Q: On the cell division protein SepF from an unclassified Methanobrevibacter, one helix arginine stands out, sitting beside a greasy strand and already paired with an acid on a nanobody. Which residues are these? Both chains are numbered straight through as shown, not by an antibody scheme.
Target: MITPEQSFYEIVLIRPKTLDDINYMVDQILEEKNPIIVDLSFLEKESEANFKLAGDKIRQMRTKYGAQALLLTRSEDKNLIILSPRKVKLVNKG
Starting nanobody: EVQLVESGGGLVQAGGSLRLSCVASGITISDDAMAWYRQPPGNERDWVATIGNGGPSYADSVKGRFTVSRDNAKNTLYLQMNSLEPEDTATYYCWDILGSIWGQGTLVTVSS

Here is the predicted structure of the unmutated complex.
Amino acid sequence: MITPEQSFYEIVLIRPKTLDDINYMVDQILEEKNPIIVDLSFLEKESEANFKLAGDKIRQMRTKYGAQALLLTRSEDKNLIILSPRKVKLVNKG
Amino acid sequence: EVQLVESGGGLVQAGGSLRLSCVASGITISDDAMAWYRQPPGNERDWVATIGNGGPSYADSVKGRFTVSRDNAKNTLYLQMNSLEPEDTATYYCWDILGSIWGQGTLVTVSS
Repeated sequence: MITPEQSFYEIVLIRPKTLDDINYMVDQILEEKNPIIVDLSFLEKESEANFKLAGDKIRQMRTKYGAQALLLTRSEDKNLIILSPRKVKLVNKG
Repeated sequence: EVQLVESGGGLVQAGGSLRLSCVASGITISDDAMAWYRQPPGNERDWVATIGNGGPSYADSVKGRFTVSRDNAKNTLYLQMNSLEPEDTATYYCWDILGSIWGQGTLVTVSS
């Protein structure tokens, strides 16, 4: 008896550096409906314009499309958040 | 509409203390990670402190001297700054880290 092939769920971690990376983040939430972990530290240090743009996109996804976001960790060299589409709930069990 | 309004800045002697406030409207700050940044004259904006669901975190340069907190009933973020040094001179901004909303800033000048 052959068992069914198991699939794996992947959650991508991305450290956006370019506008294309920001667009990828948005597409994962709005088009692909996948949660994504985002490290904003590069944009924060290297591109104020793109740092603000990424934040504006996150706010738009939260207010217009029901996306959720949680801060995972913040330090000098990490600024990690997790974003989820509306149907993937983020729950803080404390 | 969403607004963040900083206040509490001013001129203070080295070794002194100030408490900055950031009043939010149009969002509920208890739901978001909130942060303080500062921009020294002629320099880039630097992260100072963040408060989120896991508690506060601080830049190394301010640990032990600054405390971030929030009052959910007043929808207000605070930054208590103690043992101020001239290097703390900057315009201080609060920021909704998950919504990318900046306030207008409040100037802190620390004299030697």

A: The arginine is the target's Arg62, in a salt bridge with the binder's Asp32 in CDR1. Next to it lie the target's Ala69, Leu70, Leu71 and Ile81. The binder's Leu98, in CDR3, rests on Ala69 and Ile81. Everything here is computed: a structure prediction model supplies the poses, and its interface score, not a laboratory assay, decides each outcome.

Q: The first mutant has three changes: Asp32 to Glu in CDR1, and Leu98 to Phe and Gly99 to Phe in CDR3. How does it compare with the start?

A: It is predicted to bind more tightly, and becomes the parent. Glu32 keeps the salt bridge to the target's Arg62. Phe98 covers more than Leu98 did, adding Leu70, Leu71 and Arg62. Gly99 offered only a backbone hydrogen bond to the target's Arg59; Phe99 keeps it and also touches Arg59 and Thr63. The larger greasy surface probably helps, but the three changes are not separated.

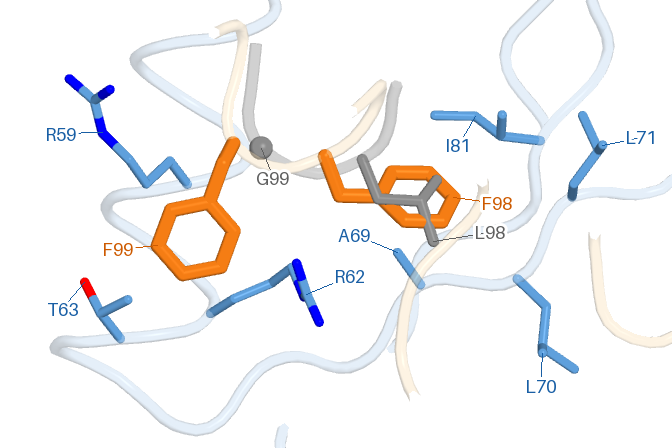
Leu98 to Phe and Gly99 to Phe near the target's Arg59, Arg62, Thr63, Ala69, Leu70, Leu71 and Ile81, with old side chains gray, new ones orange and the target's residues blue. Each close-up shows one of several predicted models, with close polar atoms joined by dashes; the text follows the consensus of the predictions, so the two can differ.

Q: Next, Ser100 to Asp, also in CDR3?

A: This mutant is predicted to bind far more weakly, so the parent stays. The binder's Ser100 sits against the target's Gly55. The model doesn't settle on a reliable placement for the mutant, so its contacts can't be read. One inference is that the tight spot beside Gly55 has little room for a larger side chain.

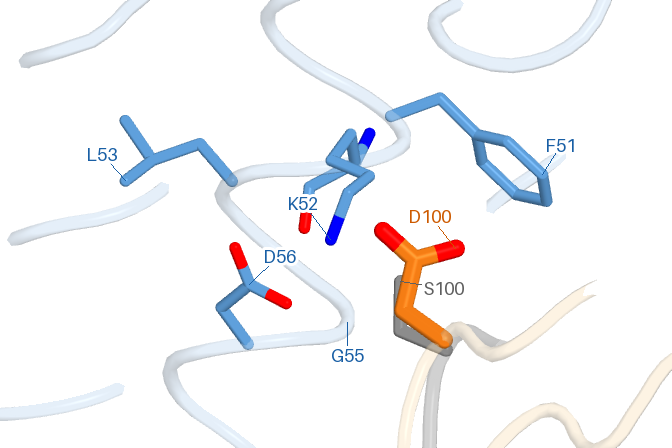
Ser100 to Asp, with the mutant laid onto the parent's pose, near the target's Phe51, Lys52, Leu53, Gly55 and Asp56.

Q: And a mutant with Thr50 to Glu and Gly54 to Asn in CDR2, plus Ser100 to Leu in CDR3?

A: It too is predicted to bind far more weakly and is set aside. In the parent, Thr50 lies on the target's Arg74, Gly54 has no steady contact, and Ser100 meets Gly55. The mutant's placement is again unreliable, so the contacts show neither the cause nor which change matters most.

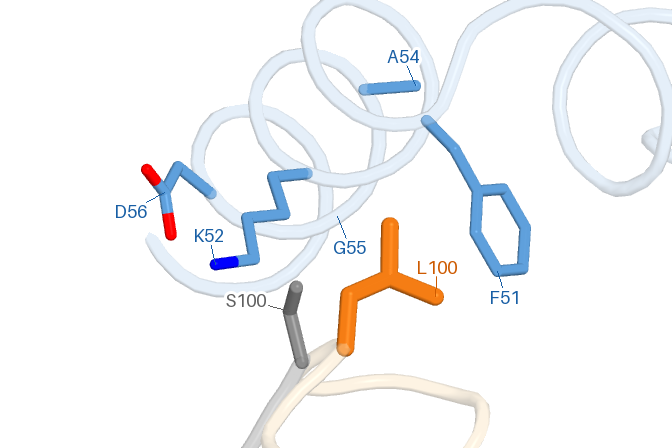
Ser100 to Leu near the target's Phe51, Lys52, Ala54, Gly55 and Asp56.

Q: What about Ala33 to Leu in CDR1, Ser57 to Gln in CDR2 and Phe98 to Trp in CDR3, together?

A: The mutant is predicted to bind far more weakly, leaving the parent in place. Leu33 still touches the target's Leu71, as Ala33 did. Gln57 stays against Arg74 but loses Ser57's hydrogen bond to that residue's backbone. Trp98 reaches the target's Ile58 and Arg59 but leaves Leu70 and Leu71. Those losses may contribute, though no single change can be blamed.

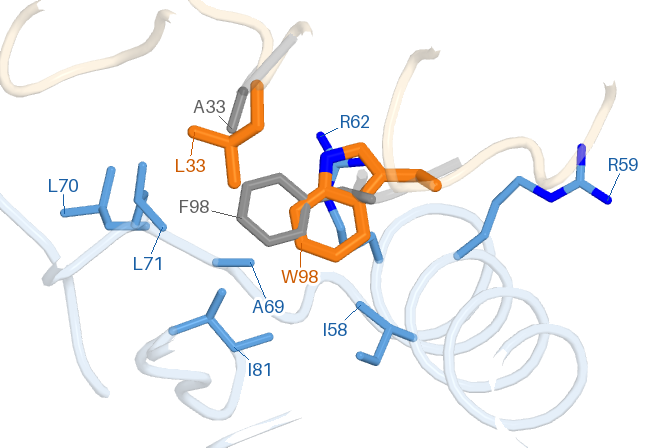
Phe98 to Trp and Ala33 to Leu near the target's Ile58, Arg59, Arg62, Ala69, Leu70, Leu71 and Ile81.

Q: Then Ile97 to Glu, in CDR3?

A: This one is predicted to bind more tightly and is the new parent. Ile97 had no steady contact with the target. Glu97 lightly meets the target's Leu40, Leu71, Asn79 and Ile81, and the neighboring Phe98 gains a backbone hydrogen bond to Arg62. Perhaps a polar, charged side chain suits this partly exposed position better than a greasy one.

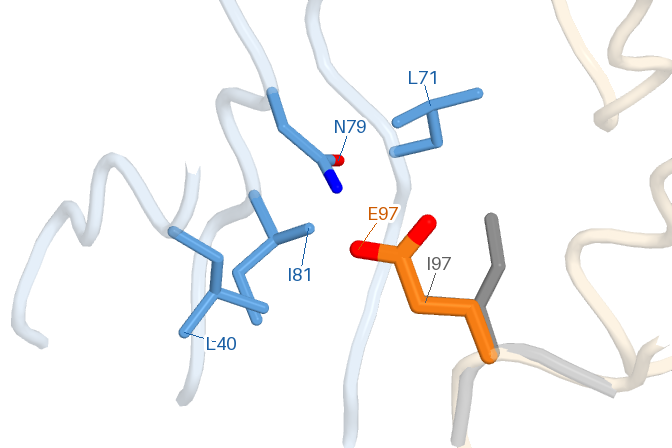
Ile97 to Glu near the target's Leu40, Leu71, Asn79 and Ile81.

Q: Ala59 to Asn, at the end of CDR2?

A: The mutant is predicted to bind far more weakly, and the parent is unchanged. Ala59 makes only marginal contact with the target's Glu76. No trustworthy placement emerges for Asn59, so the contacts don't explain so large a drop.

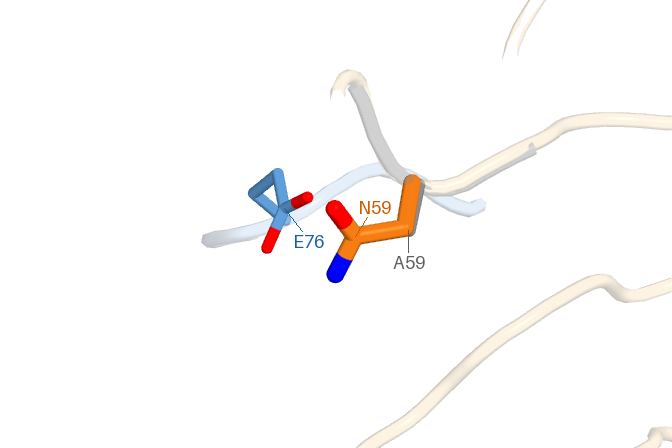
Ala59 to Asn, with the mutant laid onto the parent's pose, near the target's Glu76.

Q: Three CDR2 changes at once: Thr50 to Lys, Gly52 to Val and Ala59 to Lys?

A: That mutant is predicted to bind far more weakly and goes no further. Thr50 lies on the target's Arg74, while Gly52 and Ala59 only graze Leu71 and Glu76. All three side chains grow, so crowding is a possible reason, but the mutant's placement is too uncertain to show it.

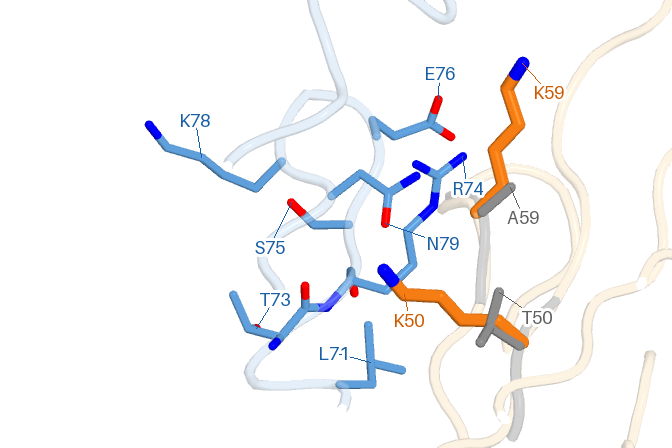
Thr50 to Lys and Ala59 to Lys, with the mutant laid onto the parent's pose, near the target's Leu71, Thr73, Arg74, Ser75, Glu76, Lys78 and Asn79.

Q: Glu32 to Asp, Asn53 to Tyr and Glu97 to Phe, from CDR1, CDR2 and CDR3?

A: Together they are predicted to bind far more weakly, and the parent holds. Asp32 keeps the salt bridge to the target's Arg62. Tyr53 rests more firmly on Leu70 and Asn92 than Asn53 did, and Phe97 swaps Glu97's light contacts for Leu40, Phe51 and Ile58. Phe98 loses Leu71. Since most contacts are kept or gained, they don't account for the result.

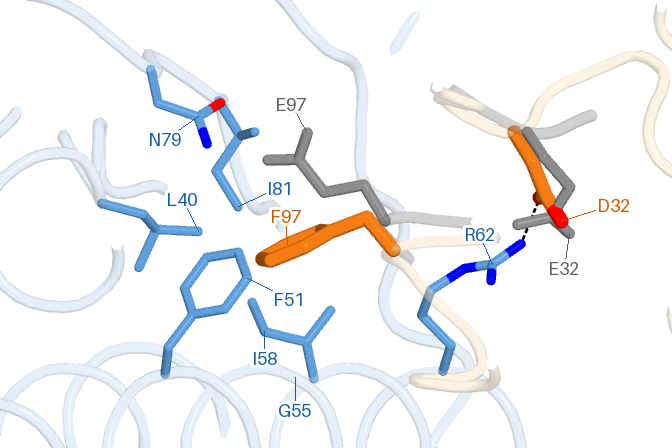
Glu97 to Phe and Glu32 to Asp near the target's Leu40, Phe51, Gly55, Ile58, Arg62, Asn79 and Ile81.

Q: Glu32 to Tyr alone?

A: It is predicted to bind far more weakly, so Glu32 remains. Tyr32 still touches the target's Arg62, but the salt bridge is gone, and Phe98 and Phe99 lose their backbone hydrogen bonds to Arg62 and Arg59. The likely reason is charge: tyrosine is neutral and can't replace an acid facing an arginine.

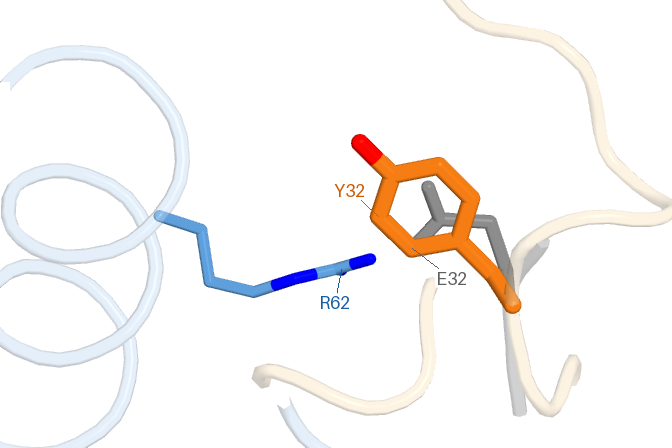
Glu32 to Tyr near the target's Arg62.

Q: Gly54 to Leu, in CDR2?

A: The mutant is predicted to bind more tightly and takes over as the parent. Gly54 had no steady contact; Leu54 settles on the target's Leu72, and the binder's Asn53 now lies against Leu70. A greasy side chain meeting a greasy strand residue is a plausible reason.

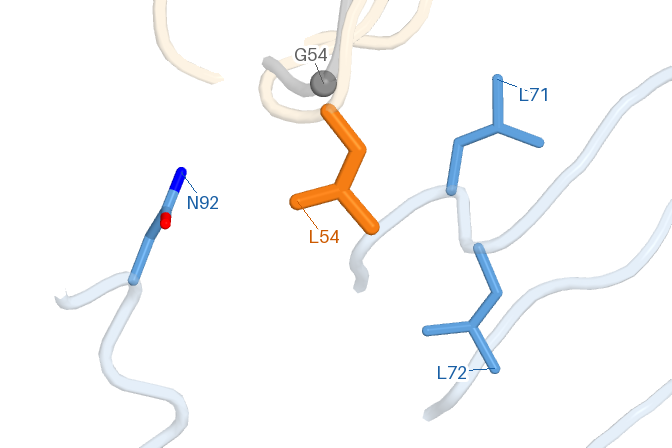
Gly54 to Leu near the target's Leu71, Leu72 and Asn92.

Q: Gly52 to Phe in CDR2, with Glu97 to Tyr and Phe98 to Asp in CDR3?

A: This mutant is predicted to bind far more weakly and is dropped. Phe52 gains the target's Leu71 and Thr73, and Tyr97 keeps Glu97's hydrogen bond to Asn79. Asp98 forms salt bridges with Arg59 and Arg62 but gives up Phe98's contact with the greasy strands, and Glu32 loses its own bridge to Arg62. The new charge pairs may not repay that loss, though the changes are not separated.

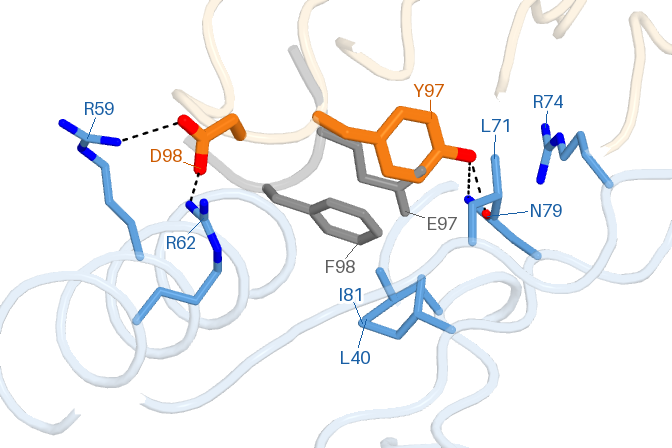
Phe98 to Asp and Glu97 to Tyr near the target's Leu40, Arg59, Arg62, Leu71, Arg74, Asn79 and Ile81.

Q: Ser100 to Lys?

A: It is predicted to bind far more weakly, and Ser100 stays. Lys100 touches the target's Phe51 as well as Gly55, yet Phe98 loses its backbone hydrogen bond to Arg62 and Phe99 its contact with that arginine. The longer side chain may disturb its neighbors.

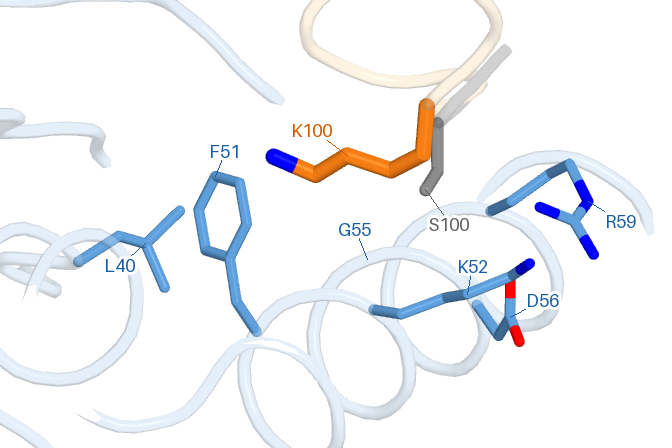
Ser100 to Lys near the target's Leu40, Phe51, Lys52, Gly55, Asp56 and Arg59.

Q: Asn53 to Asp in CDR2, with Phe98 to Ile and Phe99 to Ser in CDR3?

A: The trio is predicted to bind far more weakly, and the parent carries on. Asp53 keeps the target's Leu70. Ile98 holds Arg62, Ala69 and Ile81 but loses Leu70, Leu71 and the backbone hydrogen bond to Arg62. Ser99 hydrogen-bonds to Arg62 but no longer touches Thr63. Less greasy, aromatic surface is a likely factor, with the shares unknown.

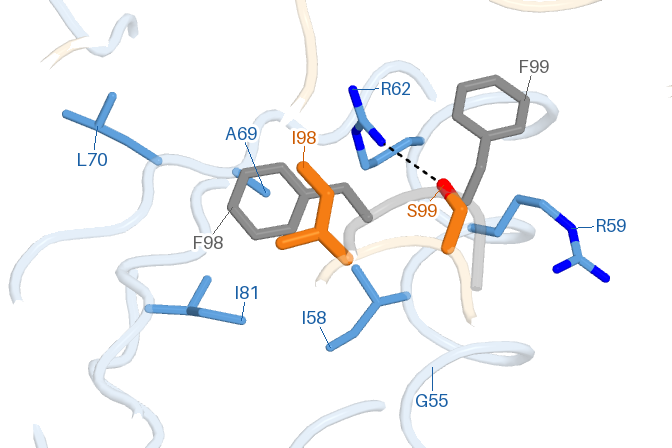
Phe98 to Ile and Phe99 to Ser near the target's Gly55, Ile58, Arg59, Arg62, Ala69, Leu70 and Ile81.

Q: Phe98 to His, on its own?

A: Still aromatic, yet predicted to bind far more weakly; Phe98 is retained. His98 touches the target's Arg62 and Ala69 and hydrogen-bonds to the backbone of Leu71, but loses Phe98's packing against Leu70, Leu71 and Ile81. Histidine is more polar, which probably suits this greasy patch less well.

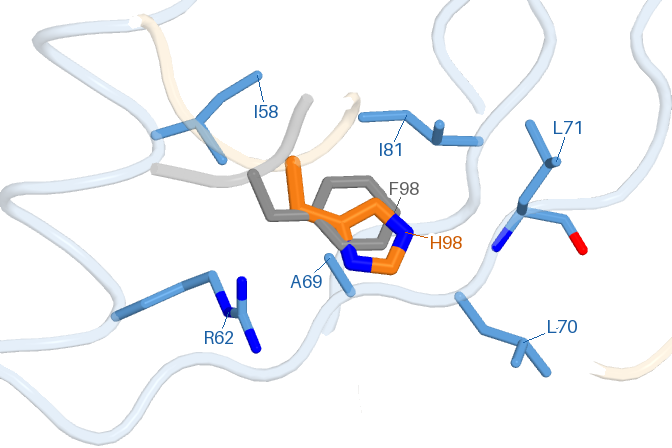
Phe98 to His near the target's Ile58, Arg62, Ala69, Leu70, Leu71 and Ile81.

Q: Ser100 to Ile?

A: The mutant is predicted to bind far more weakly, and the parent is kept. Ile100 adds contact with the target's Phe51 beside Gly55, but the backbone hydrogen bonds from Phe98 to Arg62 and Phe99 to Arg59 disappear. Bulk again seems the likeliest problem.

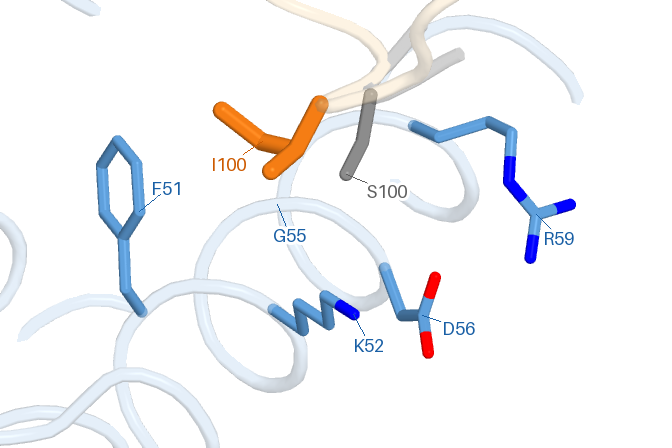
Ser100 to Ile near the target's Phe51, Lys52, Gly55, Asp56 and Arg59.

Q: Gly52 to Leu?

A: It is predicted to bind far more weakly, so Gly52 stays. Leu52 reaches the target's Ala69, Leu70 and Leu71, where Gly52 had no steady contact, but the whole binder sits differently. The added side chain may not fit the parent's arrangement.

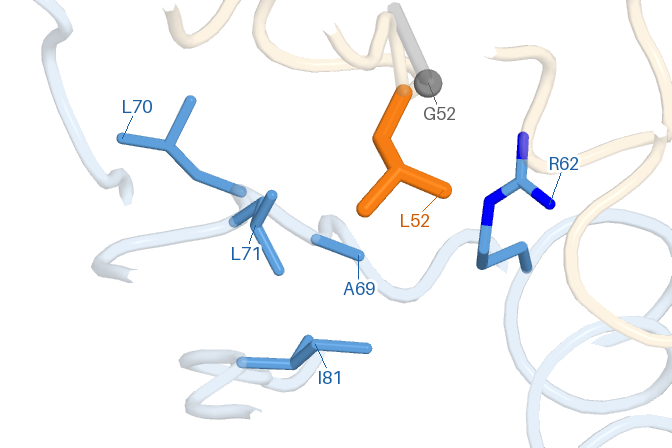
Gly52 to Leu, with the old binder laid onto the new pose, near the target's Arg62, Ala69, Leu70, Leu71 and Ile81.

Q: Which design stands at the end?

A: The parent with Glu32, Leu54, Glu97, Phe98 and Phe99 is the best of all, predicted to bind far more tightly than the start.
Final nanobody: EVQLVESGGGLVQAGGSLRLSCVASGITISDEAMAWYRQPPGNERDWVATIGNLGPSYADSVKGRFTVSRDNAKNTLYLQMNSLEPEDTATYYCWDEFFSIWGQGTLVTVSS

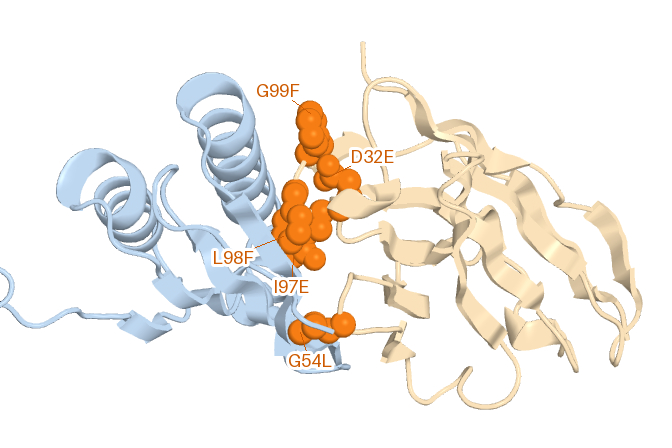
The whole final complex, with the target pale blue, the binder pale orange and the side chains that differ from the start as orange spheres.

Q: What, then, does this target want from a binder?

A: The predictions favor an acid at binder position 32 facing the target's Arg62; Tyr fails alone, while Asp keeps the bridge. Position 98 favors Phe over Ala69, Leu70, Leu71 and Ile81: His fails alone, and Trp, Asp and Ile fail in company, each losing contact with Leu70 and Leu71. Phe99 looks useful beside Arg59 and Thr63, but is never tested alone.

Leu54 suits the target's Leu72, and Glu97 suits the edge near Asn79; Phe and Tyr at 97 appear only in failing combinations. Position 100 favors small serine against Gly55, since Asp, Lys and Ile each fail alone. Keep Gly52 and Ala59 small too: Leu and Asn, respectively, fail there alone. Changes at Ala33, Thr50, Asn53 and Ser57 come only in groups, so their own effects remain open. Above all, new contacts don't guarantee a better prediction: avoid buying them with bulk in tight places or with the loss of Phe98's greasy contacts.